# Side-chain recognition between a minibinder and a Dechloromonas HPt domain

The target, an HPt domain-containing protein from Dechloromonas: MSNENAAVVLDTALGLHSMNGNVRLYCRLLKVYRDESAISLPALHSALAEGDAESIEHLAHRLKGGSGTLGLPTVQQAAQALELAAKQGAAAGQLTALLLSLESIQQQGIEAIAEYLALADTSTPEGGSAS

The starting binder, a minibinder of 76 residues: QSFQDRVEYLRSGGLSVDEAFKLFRELVKEARNNPKEVAADVLGLSSGESLSEEEAEEVLISVLQSIYRDLERAAQ

Here is the predicted structure of the unmutated complex.
């Protein structure tokens, strides 16, 4: 049985490690990441349509950083591939294929974030309970 | 090099313990001087303006404490 797509898109242990175990902060930042994705993906498509490789490189670089910090390693890898291809002057067809792959993986990431946040809403918050 | 690129370099294991702590102290100084900009870089945001100063500081304290713990483990 193939498990190639069974890789964890959202690695919450990795992301919580970056937040020093602060669950409340981590959940808030996942919401920020989701909202930023709604801006950055259309911006990537616009940059591709305009042939603006510098913008593609910068936008992919940001997504690579944010996804790495919050524990989305497959998104991080896809963003890194797009960033490198743009930096190296890859043809529009290659950039398009890489952007579509990144977008598909990011959609899976956003879905995993939604699941995690829904579970956090039904559980006692950890590490962030102070008044 | 962005702040995040330097964090990755620090964590790569290619630096001696002394070099890694020296780079870490430089990153702490930069984060203190420009908290919104550094937090935006770490989180992949287009602007630090989506974060309050307090939020940016909370993120950076958490990230820097996580890095420091990793460096301490590596130095044992």
């Amino acid at each position: 049985m193939s498990n190639e797509n069974a890789a964890v898109v959202l690695d919450t242990a990795l992301g919580l490690h970056s937040m020093n175990g602060n669950v409340r902060l981590y959940c808030r930042l996942l919401k920020v990441y989701r909202d930023e994705s709604a801006i950055s993906l259309p911006a990537l498509h616009s940059a591709l349509a305009e042939g603006d490789a510098e913008s593609i490189e910068h936008l992919a670089h940001r997504l690579k950083g944010g996804s790495g910090t919050l524990g989305l390693p497959t998104v991080q890898q896809a963003a890194q591939a797009l960033e490198l291809a743009a930096k190296q002057g890859a043809a529009a067809g290659q950039l398009t294929a890489l952007l579509l792959s990144l977008e598909s993986i990011q959609q899976q990431g956003i879905e995993a974030i939604a699941e995690y946040l829904a579970l956090a809403d039904t559980s006692t918050p950890e590490g962030g309970s102070a008044s | 090099q962005s702040f995040q690129d330097r964090v990755e370099y620090l964590r790569s294991g290619g630096l001696s313990v002394d070099e890694a702590f020296k780079l870490f102290r430089e990153l702490v100084k930069e984060a203190r001087n420009n908290p919104k900009e550094v937090a935006a870089d770490v989180l992949g945001l287009s602007s630090g303006e989506s974060l309050s100063e307090e939020e940016a500081e909370e993120v950076l304290i958490s990230v820097l404490q996580s890095i420091y713990r990793d460096l301490e483990r590596a130095a044992q």

The site was mostly helical. On the target, His17, Ser18, Met19 and the loop residue Asn20 faced the binder's helix 4, as did Leu25, Arg28 and Leu29. The binder's helix 3 and the following loop met the target's Leu29, Val32, Glu36 and Thr69, while helix 1 lay by the target's Lys64 and Gly65.

All structures and binding effects described here were computed, not measured in a laboratory. Each step was compared with the working design, the best sequence up to that point.

## 1. Ser62Asn

Ser62Asn, placed in the starting binder, appeared favorable to predicted binding. In helix 4, the serine had rested against the target's Met19 alone. Asparagine kept that contact and also reached Asn20 and Leu25, so its somewhat larger side chain probably filled the space better. The substitution entered the working design.

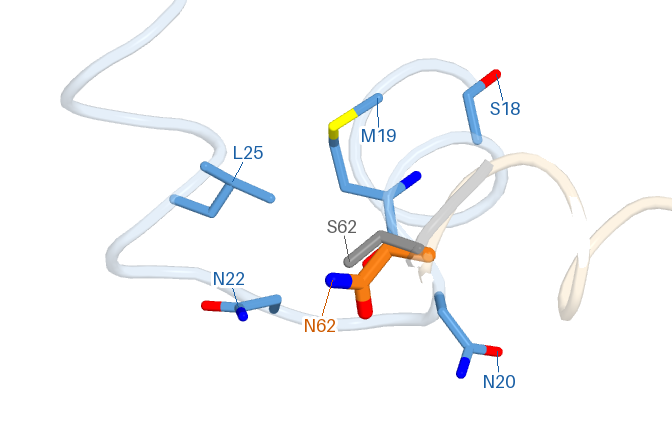
Ser62Asn near the target's Met19, Asn20 and Leu25, with the old side chain in gray, the new one in orange and target residues in blue. Dashes in these pictures mark polar contacts in a single prediction; the discussion ignores those that don't recur across predictions.

## 2. Ser2Gly + Leu45Val

Ser2Gly + Leu45Val pushed predicted binding downward. Near the binder's N-terminus, Ser2 had hydrogen-bonded to the target's His61, whereas glycine made no lasting contact. In the loop after helix 3, Leu45 had touched the target's Val32 and Glu36, but the shorter valine reached only Glu36. Either loss could have been responsible, and neither substitution was kept.

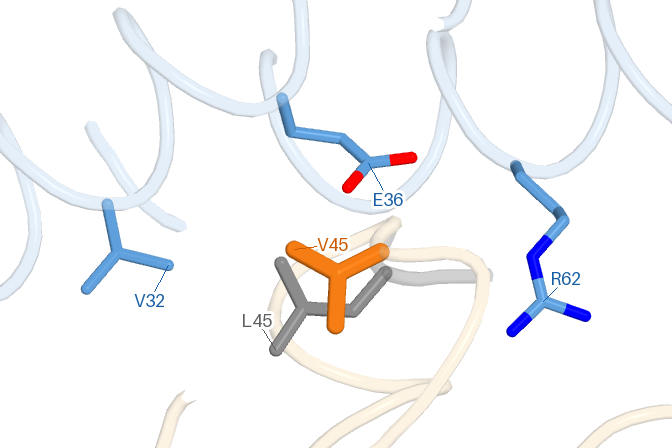
Leu45Val beside the target's Val32, Glu36 and Arg62.

## 3. Val59Glu + Asn62Tyr + Asp70Met

With Val59Glu + Asn62Tyr + Asp70Met, computed affinity decreased sharply, and no reliable binding arrangement emerged. These helix 4 positions had engaged the target's Leu29, its Met19 region and its His17, respectively. A charge beside leucine, a bulky ring at position 62 and the loss of a hydrogen-bonding carboxylate were all plausible causes. The set was discarded.

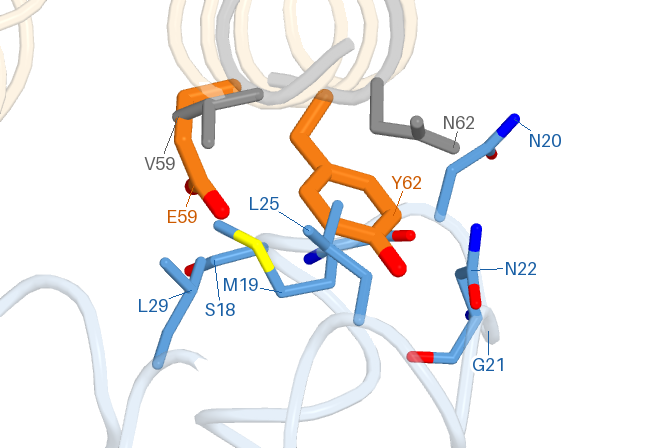
Asn62Tyr and Val59Glu laid onto the earlier design's pose, near the target's Met19, Asn20, Leu25 and Leu29.

## 4. Leu45Phe

The Leu45Phe substitution greatly reduced predicted affinity for the target. Phenylalanine kept the loop's contacts with the target's Val32 and Glu36 and added Leu29 and Tyr33. Elsewhere, the binder's Leu43 and Glu55 gained contacts, while its Glu8 lost a hydrogen bond to the target's Gln76. The broader packing did not explain the result, although the ring may have shifted the binder's seating. Leucine stayed.

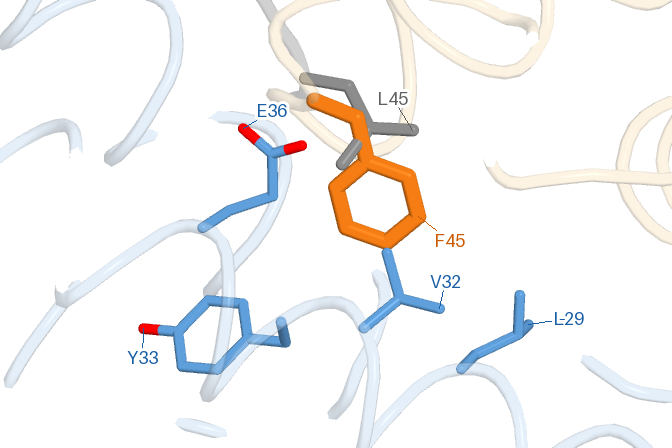
Leu45Phe among the target's Leu29, Val32, Tyr33 and Glu36.

## 5. Val42Asp + Gly44Asp + Arg69Tyr

Given Val42Asp + Gly44Asp + Arg69Tyr, the binder became a far looser partner in the prediction, with no dependable placement. Its Val42, in helix 3, had lain against the target's Thr69 and made a backbone hydrogen bond to it. Its Gly44 had grazed the target's Glu36, Arg62 and Gly66, and its Arg69 had hydrogen-bonded to Asn20. Two carboxylates may have been hard to accommodate so close to the target, but the tyrosine could not be cleared. All three were dropped.

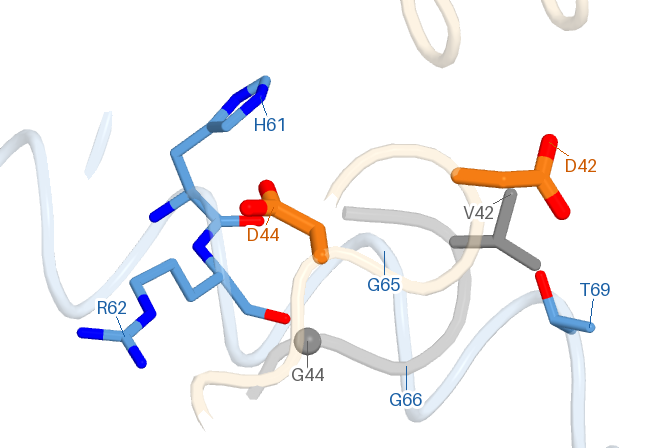
Gly44Asp and Val42Asp near the target's Arg62, Gly65, Gly66 and Thr69.

## 6. Arg69Asn

Arg69Asn seemed inconsequential for predicted binding. Like arginine, asparagine hydrogen-bonded from helix 4 to the target's Asn20. The binder's Gln65 traded its own hydrogen bond to Asn20 for packing, and its Ser66 also came to rest there. Position 69 apparently did not need a positive charge to serve this partner. The working design retained arginine.

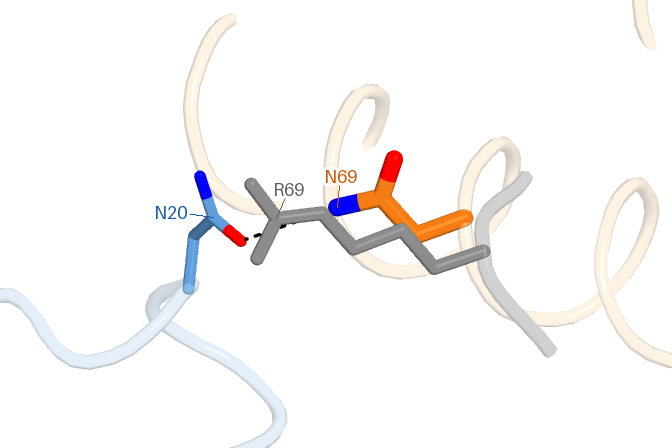
Arg69Asn next to the target's Asn20.

## 7. Glu58Gln

Glu58Gln drove predicted binding steeply downward. Both side chains lay against the target's Leu25, so packing offered no explanation. The lost charge was the likelier cause: this helix 4 glutamate had formed salt bridges with the target's Arg24 and Arg28 in the starting complex, although these were not evident in the working design. Glutamate was retained.

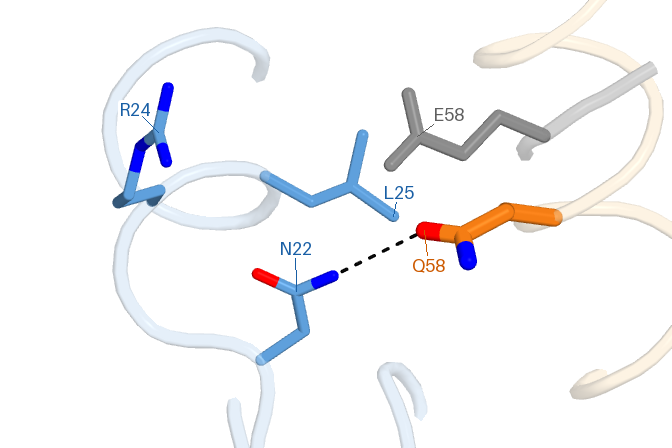
Glu58Gln near the target's Asn22, Arg24 and Leu25.

## 8. Glu57Arg

After Glu57Arg, computed affinity held about level. Neither residue at this helix 4 position engaged the target steadily, which probably explained why a charge reversal was tolerated. The neighboring Glu58 gained a salt bridge with the target's Arg28, without evident benefit. The substitution was not adopted.

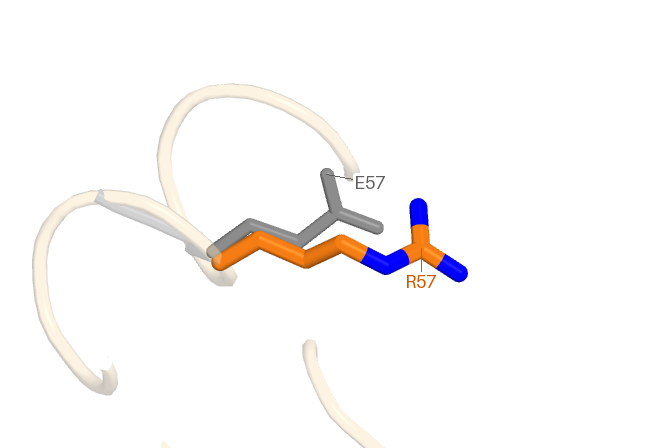
Glu57Arg, with no target residue close enough to be drawn.

## 9. Glu8Asp + Ile61Ala

The Glu8Asp + Ile61Ala pair reduced predicted affinity. In helix 1, Glu8 had hydrogen-bonded to the target's Gln76, which the shorter aspartate did not do. The binder's position 61 had no steady target contact in either form, though alanine may have supported helix 4 less well. The binder's Asp5 also lost its salt bridge to the target's Lys64, and its Ser66 left Ser18. The pair was set aside with the blame unresolved.

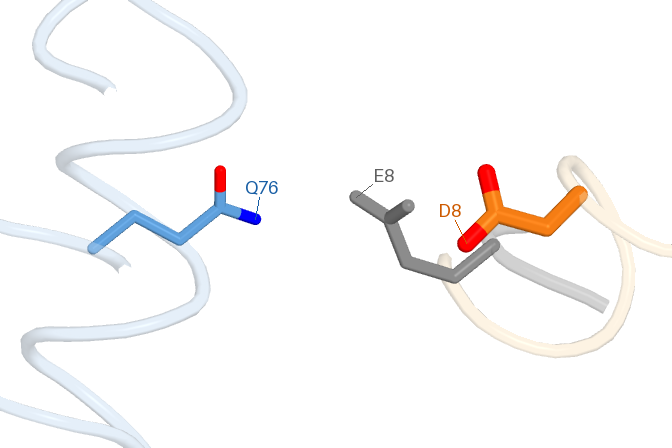
Glu8Asp beside the target's Gln76.

## 10. Asp5Tyr + Asn62Lys

With Asp5Tyr + Asn62Lys engineered in, the binder was predicted to be a much looser partner. Tyrosine in helix 1 leaned on the target's His61 but gave up the salt bridge to Lys64, which the binder's Glu8 took over. Lysine left the target's Met19 and Leu25 for His17 and Ser18, while still touching Asn20. The binder's Gln65 and Ser66 lost hydrogen bonds, suggesting that helix 4 had been displaced. Neither substitution was retained.

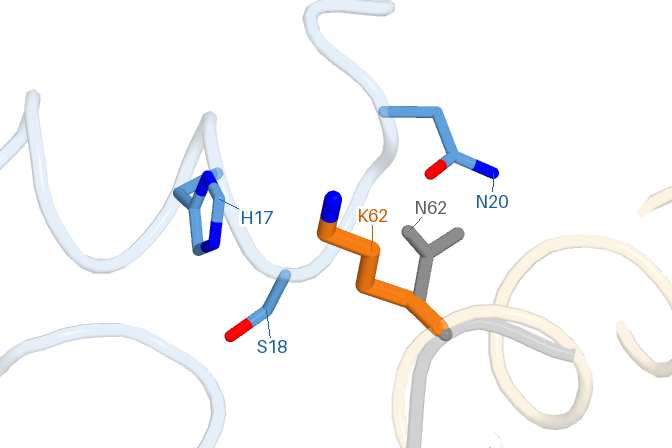
Asn62Lys near the target's His17, Ser18 and Asn20, with the old binder laid onto the new pose.

## 11. Gly44Ser + Glu58Asn

Gly44Ser + Glu58Asn appeared highly unfavorable to predicted binding, leaving no trustworthy model of the complex. Serine added a side chain where the binder's loop skimmed the target's Arg62 and Gly66. Asparagine shortened and neutralized the residue lying on the target's Leu25. Since neutralizing position 58 had been costly by itself in step 7, the serine's share remained uncertain. Both were rejected.

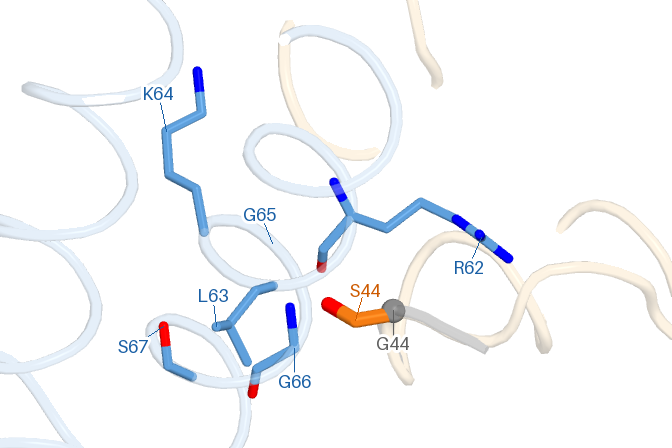
Gly44Ser laid onto the earlier design's pose, near the target's Arg62, Gly65 and Gly66.

## 12. Asp5Glu + Ser50Thr

Asp5Glu + Ser50Thr moved predicted binding upward. The longer Glu5 preserved the salt bridge to the target's Lys64 and added packing on His61, despite approaching the like charge of Glu83. In the binder's loop, Thr50 brushed the target's Val32 and Glu36, where serine had made no steady contact. The binder's Glu58 also paired with the target's Arg28, and its Ser66 settled against Asn20. Extra reach with unchanged chemistry may have helped at either position, and both substitutions were carried forward.

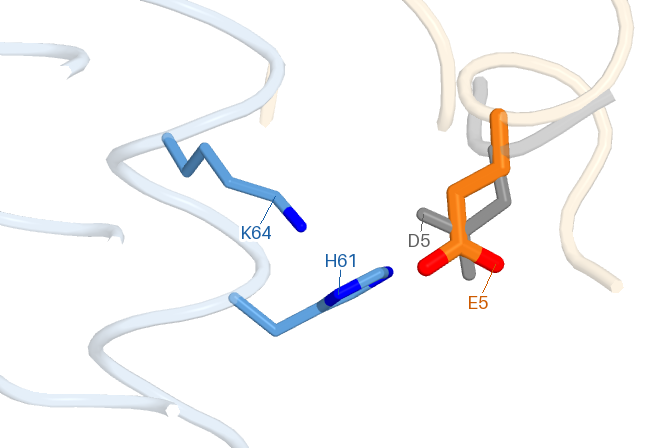
Asp5Glu beside the target's His61 and Lys64.

## 13. Gln4Ile + Gly44Arg

As a result of Gln4Ile + Gly44Arg, computed affinity fell greatly. The binder adopted a different pose, in which neither new residue held on to the target. Isoleucine could not reproduce the side-chain hydrogen bond from Gln4 in helix 1 to the target's Thr69, and packing on Gly65 vanished too. Arginine may also have been too large for the glycine's place near the target's Arg62. The working design was unchanged.

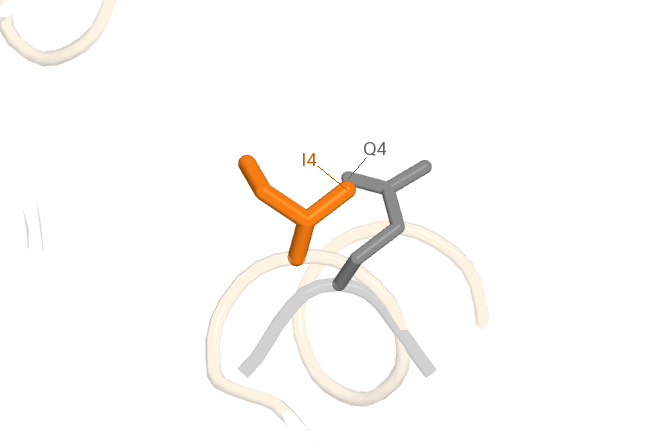
Gln4Ile with the old binder laid onto the new pose, where no target residue is close enough to be drawn.

## 14. Val59Ser + Asp70His

The Val59Ser + Asp70His pair severely reduced predicted affinity, and the binder found no convincing position. Serine removed the nonpolar surface that Val59 had presented to the target's Leu29, while histidine replaced the carboxylate bonded to the target's His17. The same two binder positions had changed in step 3, with a similar result, but neither step separated their effects. The pair was dropped.

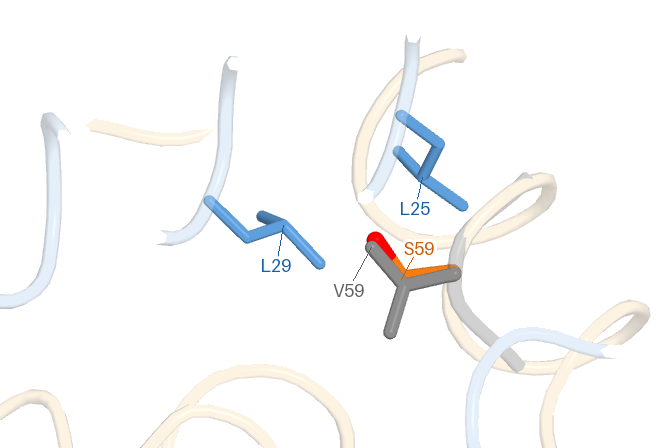
Val59Ser laid onto the earlier design's pose, near the target's Leu25 and Leu29.

## 15. Glu55Asp + Glu58Gln

Carrying Glu55Asp + Glu58Gln, the binder was modelled as a far looser partner. Gln58 lost the salt bridge to the target's Arg28 and only grazed Asn22 and Leu25. Asp55 took up both the bridge and the Leu25 packing, where Glu55 had merely brushed Arg28. However, the binder's Glu5, Glu8 and Asn62 all lost contacts. An acid one helical turn away apparently could not stand in for Glu58, and neither substitution was kept.

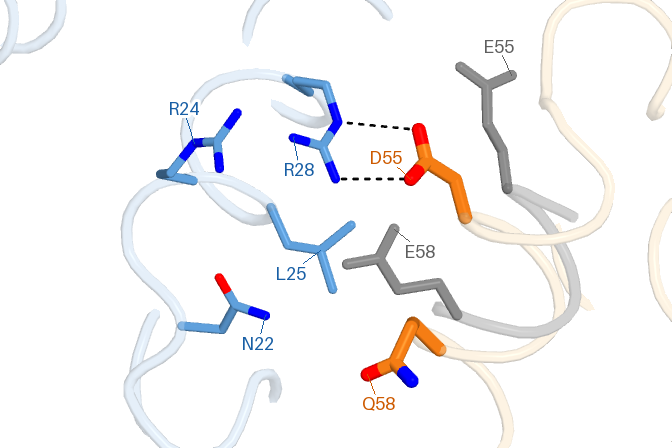
Glu58Gln and Glu55Asp near the target's Asn22, Arg24, Leu25 and Arg28.

## 16. Val63Ala + Ser66Pro

Val63Ala + Ser66Pro seemed strongly unfavorable to predicted binding. Alanine gave up the valine's light touch on the target's Ser18 and Met19. Proline lost the serine's hydrogen bond to the backbone of the target's His17 and its packing on Asn20, and, lacking an amide hydrogen, may have distorted helix 4. The binder's Thr50 and Glu55 gained contacts with the target's Arg28, but helix 1 lost several of its own. Both substitutions were discarded.

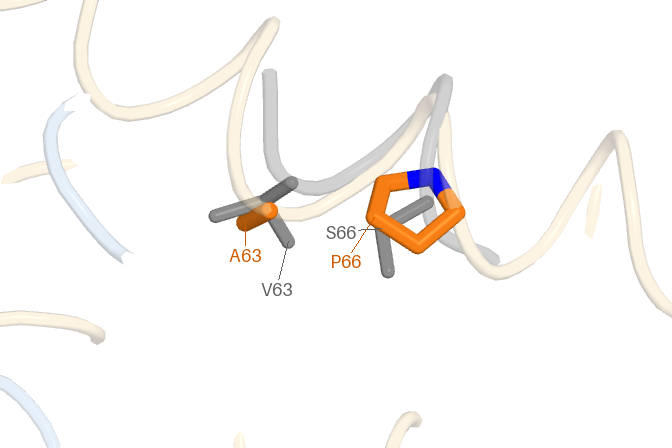
Ser66Pro and Val63Ala with the old binder laid onto the new pose, where no target residue is close enough to be drawn.

## 17. Glu54Asp + Val63Leu + Arg69Lys

Glu54Asp + Val63Leu + Arg69Lys pushed predicted binding upward. All three lay in helix 4. Leu63 packed against the target's Ser18 and Met19, which valine had scarcely reached, and the binder's Val59 gained contact with Met19. Lys69 preserved the hydrogen bond to the target's Asn20, and position 54 still had no steady partner. Fuller nonpolar cover of the methionine was a plausible cause, though leucine was never tested alone. All three joined the working design.

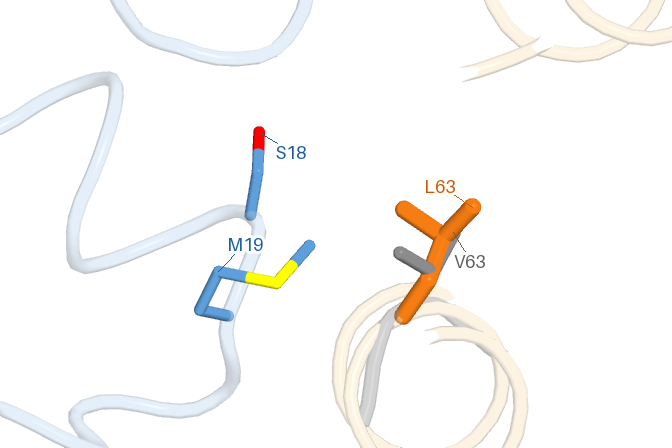
Val63Leu against the target's Ser18 and Met19.

## 18. Asp70Asn

With Asp70Asn, computed affinity decreased sharply. The helix 4 aspartate had hydrogen-bonded to the target's His17, but asparagine made no stable contact despite its similar size. The binder's Leu63 also left the target's Ser18, and its Glu5 lost Lys64, although its Leu45 gained Val32. A carboxylate, the stronger hydrogen-bond acceptor, probably suited the histidine better than an amide. Aspartate stayed.

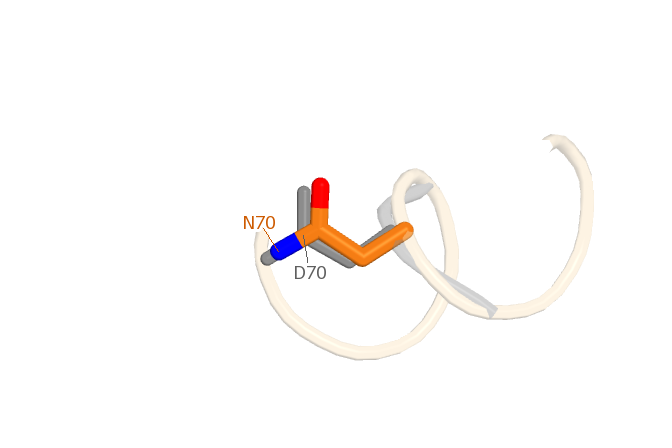
Asp70Asn with the old binder laid onto the new pose, where no target residue is close enough to be drawn.

## What the target favored

The best design came from step 17 and carried Asp5Glu + Ser50Thr + Glu54Asp + Ser62Asn + Val63Leu + Arg69Lys. Its interface was modelled with confidence, and its predicted binding was far better than at the start.

The final sequence: QSFQERVEYLRSGGLSVDEAFKLFRELVKEARNNPKEVAADVLGLSSGETLSEDEAEEVLINLLQSIYKDLERAAQ

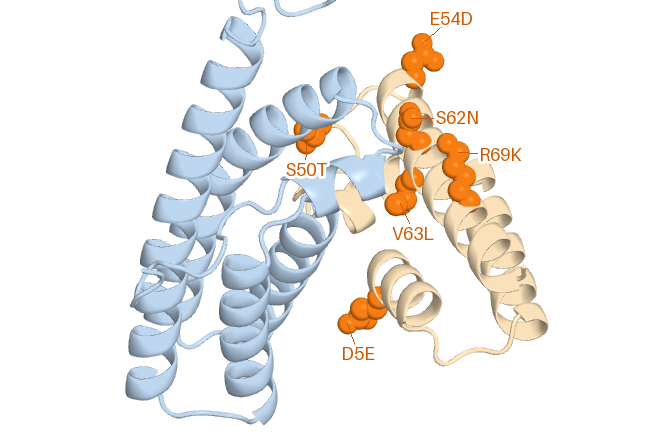
The final complex, with the target in pale blue, the binder in pale orange and the side chains that differ from the start as orange spheres.

Along helix 4, the predictions favored acids at binder positions 58 and 70, facing the target's Arg28 and His17; the corresponding amide was costly at each. Between them, they favored nonpolar Val59 and Leu63 and a compact Asn62 around the target's Met19, Leu25 and Leu29, with Ser66 bonded to the His17 backbone. Of these, only Asn62 was tested alone. Position 69 accepted arginine, asparagine or lysine as a hydrogen-bonding partner for the target's Asn20.

Elsewhere, the favored binder offered Glu5 to the target's Lys64, Gln4 to Gly65, Val42 to Thr69, Leu43 to Leu29 and Leu70, and Leu45 and Ser46 to Glu36. The predictions argued against phenylalanine at binder position 45. More tentatively, because these came with other substitutions, they disfavored any side chain at 44, polar residues at 59, long or bulky ones at 62, and proline at 66. Overall, they favored modest gains in side-chain reach that left the charged and hydrogen-bonded anchors in place.